# Antibody Fv variants against the probable Fe(2+)-trafficking protein

The target is the probable Fe(2+)-trafficking protein: MQRIIFCEYEQRDTEGLDFVPYPGELGQKIFACIGKVGWAAWLVHQTMLINENRLSPRNPSHRAFLEEELNKFLFERRVAKPEGYIEPDA

The starting Fv, numbered sequentially along each chain (H: heavy, L: light, target residues unprefixed): VH: QVELVQSGAEVKKPGESLKISCKGSGYGFEDAYVGWVRQAPGKGLEWMGIIDMEFGMTRYSPSFQGQVTISADKSISTAYLQWSSLKASDTAMYYCATVDYILRAFDYWGQGTLVTVSS VL: DIALTQPASVSGSPGQSITISCTGTSSDIGIYSSLSWYQQHPGKAPKLMIYDFISRPSGVSNRFSGSKSGNTASLTISGLQAEDEADYYCSSGNKLITTFVFGGGTKLTVL

In silico complex, binder last:
Amino acid sequence: MQRIIFCEYEQRDTEGLDFVPYPGELGQKIFACIGKVGWAAWLVHQTMLINENRLSPRNPSHRAFLEEELNKFLFERRVAKPEGYIEPDA
Amino acid sequence: QVELVQSGAEVKKPGESLKISCKGSGYGFEDAYVGWVRQAPGKGLEWMGIIDMEFGMTRYSPSFQGQVTISADKSISTAYLQWSSLKASDTAMYYCATVDYILRAFDYWGQGTLVTVSS
Amino acid sequence: DIALTQPASVSGSPGQSITISCTGTSSDIGIYSSLSWYQQHPGKAPKLMIYDFISRPSGVSNRFSGSKSGNTASLTISGLQAEDEADYYCSSGNKLITTFVFGGGTKLTVL
């Protein structure tokens, strides 16, 4: 078992990542505050965003969009919806 | 764009040490992961390991754990692959490649370094 | 250990479509994996053609497409051209970027 951190996404103590998964200050925040399960959930969501919006990760504006969505997903608990998506009734 | 330039071909004898290099340039390289991939003559690609250029953390393929050392000098944007004692079976082409944190695939590749180990 | 199985060779005529398969375990071809395809011409470094199962990086022709079904990922090349003759490798890695494996490779011959 590696290190145990409090995951801001899962809101519980869980296993942290093995190394920093993202550059810069945001990467340090993810490493300190997001566990393996939470990070894996983001990666699944990122794949969906790329495919549904036809994004090109080599495109700087698309990378900026993905970073914005990353912050919403992990730290603000918001999820970008595909264009035209209507939430189900609660 | 990232560009990777590897050190030149090497001809060595069994038992000799060797350190080959992979120098990166271009925006964002200092934050990249660098992977090393082996290709024996006429054979397929084999992943050897990966290093985080910013922090120097490494992971090795089980097949190569303890067989090579992967390192980096981020001050000169260079990753290294090193053997303490070469074997004839180490004869191969060795590639470095970036692993992009979004693509999570071997994105940009160096030109390769041919290592020949023979008596 | 984990192995990705590819056919040793495939062939096709100019203008045809061909498909190269890459079969692994559920962990190799699952939701927490990232699968990519590489093209390698003789004497050259590999080139990334497809990442994350189906996505094309910029600069790669839309004649190349990826798909998956069950534990099999596929690379399809439509409108086959002479320059498509090369070796093709699949590679699976976990999405935490800690491990990778390559398939054995497939030689594509254009007749």

All structures and outcomes here come from computational prediction, and none from measurement.

## 1. H:D31E + L:S55N

Would the H:D31E + L:S55N variant bind the target better or worse than the starting sequence?

Better, by prediction, so it becomes the parent sequence. In CDR-H1, glutamate rests against P23 as aspartate did, and in CDR-L2, asparagine keeps serine's hydrogen bond to N51. The longer side chains may reach their partners more comfortably, but the unchanged contacts do not explain the gain, and neither edit can be credited alone.

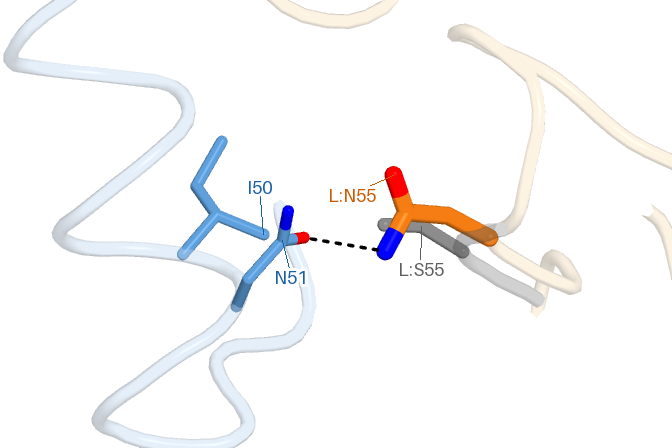
L:S55N beside I50 and N51, with the old side chain gray, the new one orange and target residues blue. Here and below, any dashes link polar atoms that lie close in one sampled model; a bond that most other predictions lack is treated as absent in the text.

## 2. H:Y108L + L:P57L

In terms of binding, is H:Y108L + L:P57L an improvement or a regression?

Neither; it is predicted to perform on par, and the parent sequence stays. Leucine in CDR-H3 gives up tyrosine's glancing touch on R58, while leucine in CDR-L2 meets that arginine more fully than proline did. These shifts may offset each other. H:Y33 also gains a hydrogen bond to the P21 backbone.

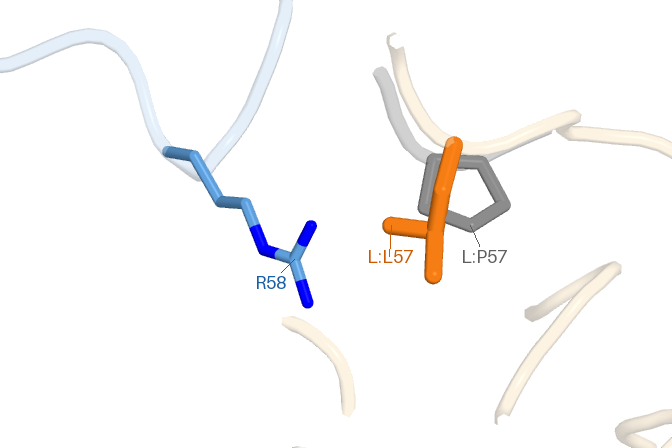
L:P57L next to target R58.

## 3. H:E31W + H:M57F

What is the verdict on H:E31W + H:M57F?

Neutral in the model, so neither edit is kept. Tryptophan still lies against P23. In CDR-H2, phenylalanine retains methionine's contacts with F19 and V20 but loses F31. Meanwhile H:Y101 picks up P21 and loses its packing and hydrogen bond with R63. The bulkier rings seem to rearrange the interface without improving it.

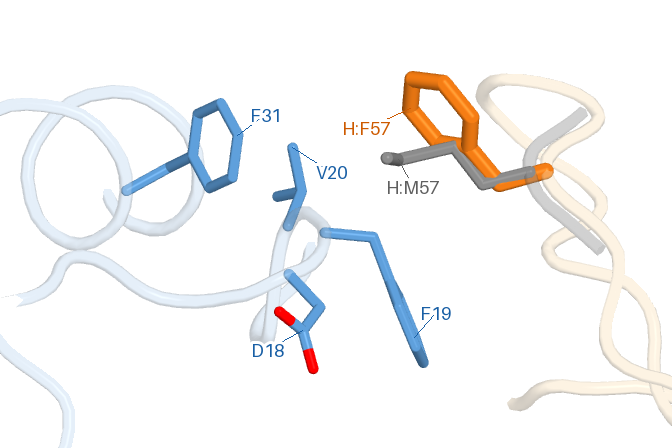
H:M57F among target D18, F19, V20 and F31.

## 4. H:D52S

Does H:D52S reduce the binder's affinity for the target?

No, predicted affinity increases, and the edit joins the parent sequence. This CDR-H2 residue only grazes the target, at V20 before and F19 after. Other residues gain more: H:Y33 now meets P21 and hydrogen bonds to the Y22 backbone, and L:I97 reaches F19. A small, uncharged serine plausibly lets this largely hydrophobic target loop settle closer.

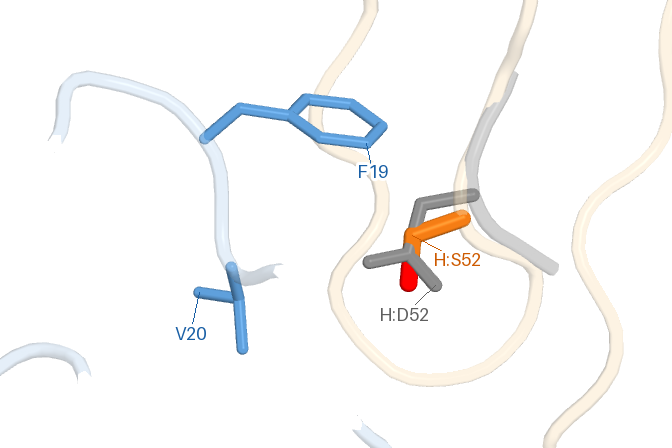
H:D52S near target F19 and V20.

## 5. H:Y33F + H:F55Y

Would H:Y33F + H:F55Y bind better or worse than the parent sequence?

Neither; computed binding is about the same, and the pair is set aside. In CDR-H1, H:F33 still contacts F19 and P21 but, lacking a hydroxyl, loses the hydrogen bonds to the V20 and Y22 backbone. In CDR-H2, H:Y55 keeps V20 and Q28 and adds a hydrogen bond to the G24 backbone, which may compensate.

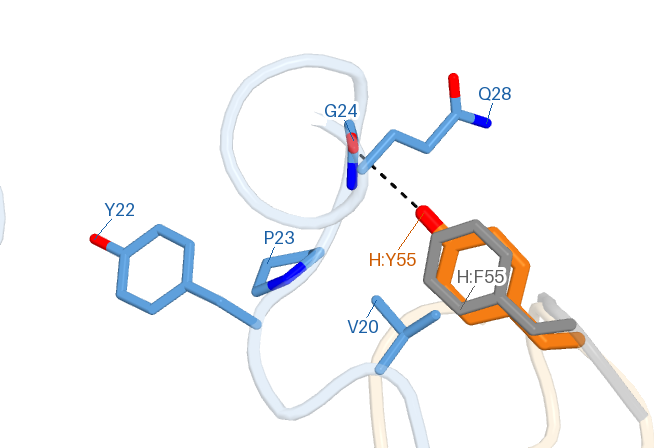
H:F55Y with target V20, G24 and Q28.

## 6. H:Y101G

For binding, is H:Y101G an improvement or a regression?

A predicted regression, so tyrosine stays. This CDR-H3 side chain nestles against Y22, P23 and R63 and hydrogen bonds to R63, whereas glycine makes no lasting contact. Losing the ring probably leaves a gap between the target's loop and helix, and glycine may also loosen CDR-H3.

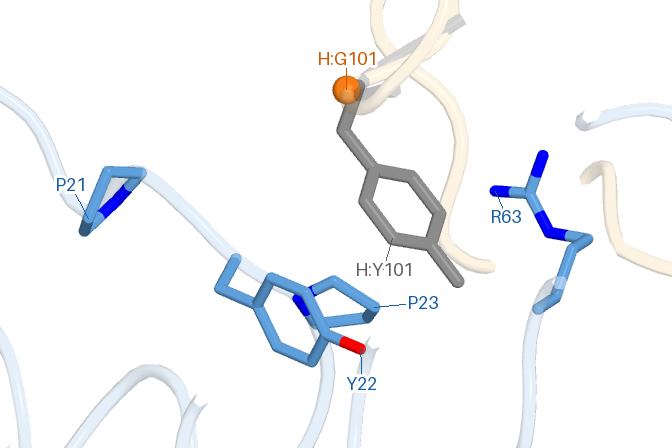
H:Y101G facing target P21, Y22, P23 and R63.

## 7. H:F55M

What is the verdict on H:F55M?

Neutral, as modelled, and the parent sequence stands. Methionine covers V20 and Q28 as phenylalanine did, suggesting that a flexible hydrophobic chain can replace the ring. Elsewhere, H:Y33 gains packing with Y22, and L:N55 loses its hydrogen bond to N51.

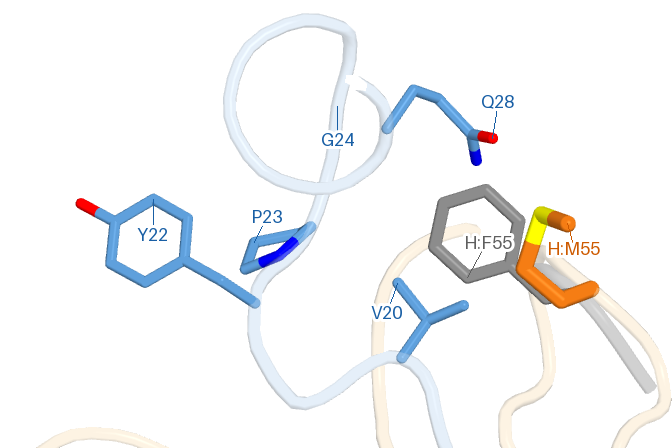
H:F55M beside target V20, Y22, P23, G24 and Q28.

## 8. H:I102P

Does H:I102P reduce affinity for the target?

Yes, predicted affinity falls sharply, and the edit is dropped. Isoleucine in CDR-H3 fits against P57, R63 and L66; proline loses L66. The neighboring H:Y101 also leaves P23 and R63, instead touching W39 and hydrogen bonding to Q46. Proline's constrained backbone likely reshapes the loop, spreading the cost beyond its own position.

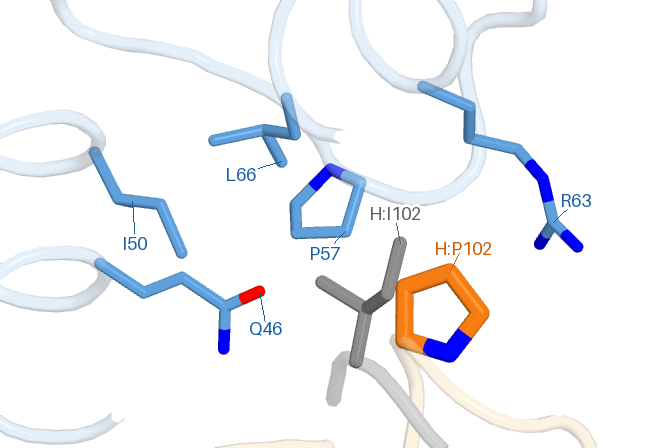
H:I102P amid target Q46, I50, P57, R63 and L66.

## 9. L:I97L

Would L:I97L bind better or worse than the parent sequence?

Neither; it is expected to bind about equally and is not carried forward. Both isomers lean on F19 from CDR-L3, so moving the side chain's branch point appears to matter little.

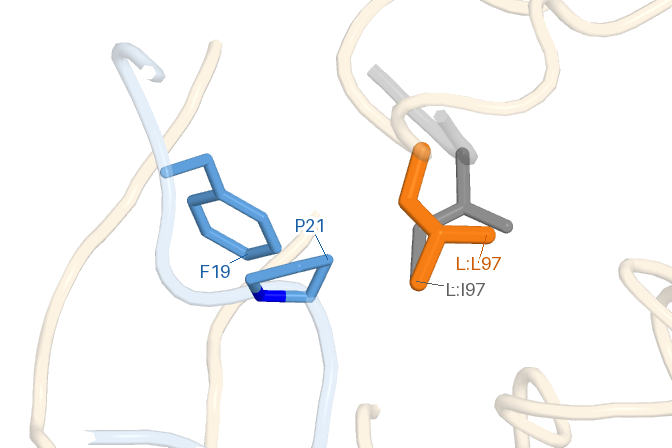
L:I97L near target F19 and P21.

## 10. H:I102E + H:D107G

In terms of binding, is H:I102E + H:D107G an improvement or a regression?

A large predicted regression, leaving the parent sequence unchanged. The variant cannot be placed reliably on the target, so its contacts are unknown. Glutamate puts a charge where isoleucine lay against P57, R63 and L66, and glycine removes the carboxylate that formed a salt bridge with R58. Either CDR-H3 edit, or both, could be responsible.

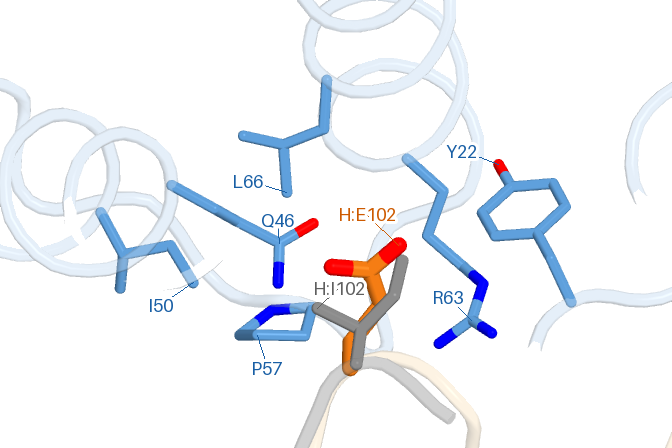
H:I102E laid onto the parent sequence's pose, near target P57, R63 and L66.

## 11. L:I31L

What is the verdict on L:I31L?

Neutral by prediction, so isoleucine remains. In CDR-L1, leucine sits against the target's helical V44, which isoleucine only brushes. The added hydrophobic contact may be too small to matter.

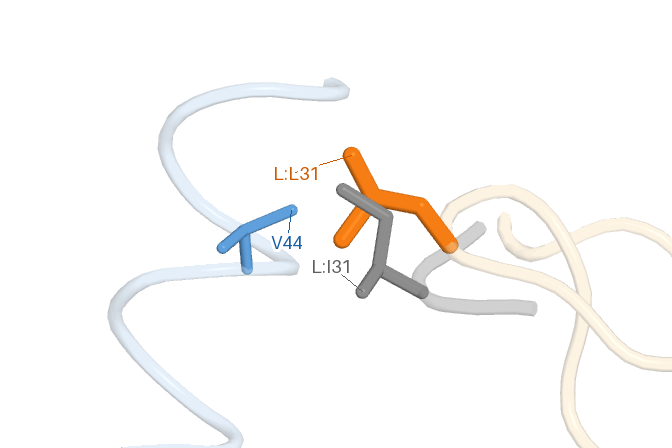
L:I31L next to target V44.

## 12. H:L103T + L:I97T

Does H:L103T + L:I97T reduce the binder's affinity?

No, computed affinity rises greatly, and both edits enter the parent sequence. In CDR-H3, threonine keeps leucine's contact with P57, while in CDR-L3 threonine lets go of F19. L:Y32 gains L43, and the framework residue L:Y51 now hydrogen bonds to S56 and rests against R58. In exchange, H:I102 loses P57 and L66, and L:D52 loses its hydrogen bond to T47.

The smaller, more polar side chains may let the light-chain tyrosines seat more closely, though the effects of the two edits cannot be separated.

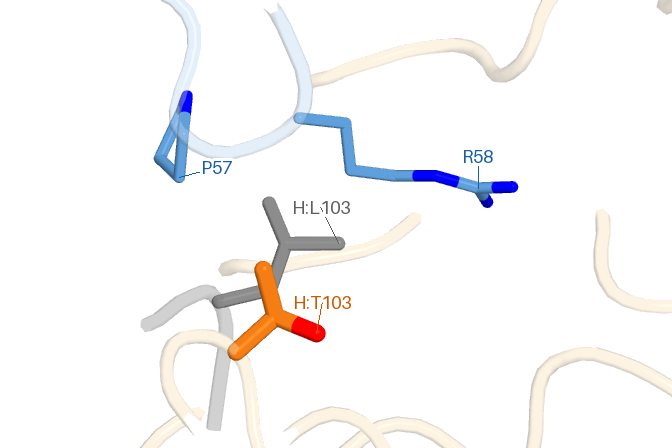
H:L103T beside target P57 and R58.

## 13. H:E31L + H:Y33F

Would H:E31L + H:Y33F bind better or worse than the parent sequence?

Neither; modelled binding is similar, and the edits are not kept. Leucine only skims P23, where glutamate made fuller contact. H:F33 again lacks the backbone hydrogen bonds but extends its packing from F19 and P21 to V20 and Y22, while H:F55 gains G24. Broader packing may make up for the lost polar contacts.

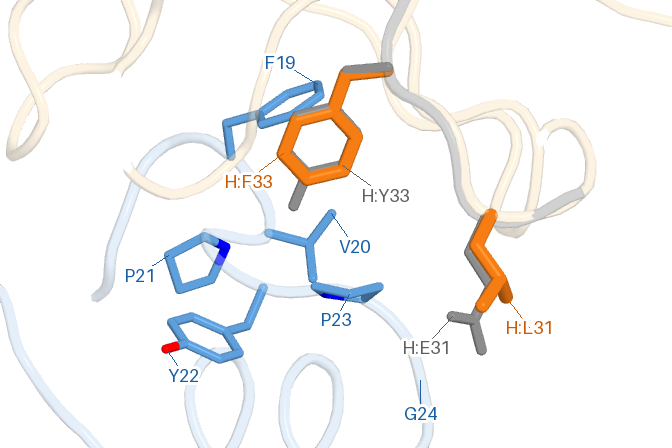
H:E31L + H:Y33F along target residues F19 to G24.

## 14. H:R59M + L:P57Y

For binding, is H:R59M + L:P57Y an improvement or a regression?

Neither; the prediction puts it level with the parent sequence, which stays. Methionine in CDR-H2 still touches D18 and F19 but cannot form arginine's salt bridge with D18. Tyrosine lies against R58, which proline hardly reached, and H:D100 gains a salt bridge to R58. The loss and gains may balance.

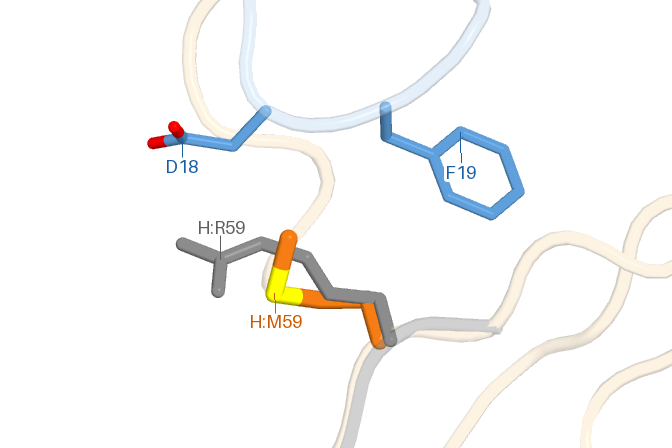
H:R59M with target D18 and F19.

## 15. H:E31H + H:Y108Q

What is the verdict on H:E31H + H:Y108Q?

Neutral in the prediction, so neither edit is adopted. Histidine takes over the contact with P23, glutamine loses tyrosine's faint touch on R58, and H:F55 gains G24. Both edited positions appear to tolerate quite different side chains.

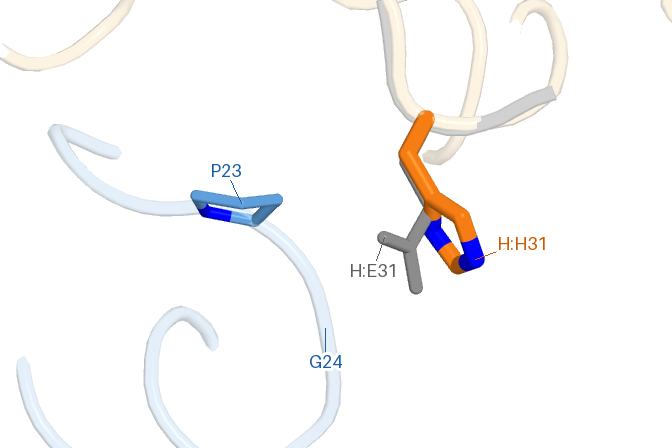
H:E31H near target P23 and G24.

## Which design ranks highest?

The variant from step 12 ranks far above the start, with a confidently predicted interface. It carries H:D31E + H:D52S + H:L103T + L:S55N + L:I97T.

Its sequence: VH: QVELVQSGAEVKKPGESLKISCKGSGYGFEEAYVGWVRQAPGKGLEWMGIISMEFGMTRYSPSFQGQVTISADKSISTAYLQWSSLKASDTAMYYCATVDYITRAFDYWGQGTLVTVSS VL: DIALTQPASVSGSPGQSITISCTGTSSDIGIYSSLSWYQQHPGKAPKLMIYDFINRPSGVSNRFSGSKSGNTASLTISGLQAEDEADYYCSSGNKLTTTFVFGGGTKLTVL

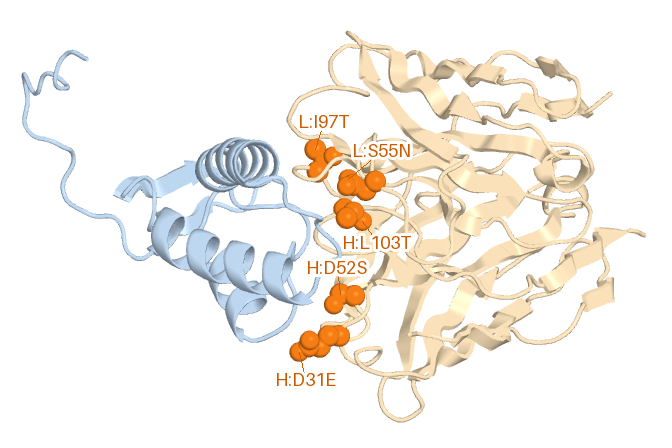
The whole final complex, with the target pale blue, the binder pale orange and side chains that differ from the start as orange spheres.

## What does this target want from a binder?

The predictions favor a CDR-H3 with an aromatic ring at H:101 against Y22, P23 and R63, followed by a branched hydrophobic residue at H:102. In the best design, H:D100 and H:D107 pair with R63 and R58, respectively, although no step isolates their value.

Along the target loop from F19 to G24, the models favor a ring at H:33, largely hydrophobic side chains at H:55 and H:57, and small, neutral serine at H:52. Threonines at H:103 and L:97 are favored as a pair, with L:Y32 against A40 and L43 and L:Y51 against S56 to R58. H:E31 and L:N55 likewise help together, though H:31 seems to accept varied replacements.

The predictions argue against glycine at H:101, proline at H:102, aspartate at H:52, and glutamate at H:102 combined with glycine at H:107. Extra contact at the margins, as at L:31 or L:57, brings no evident gain in predicted binding.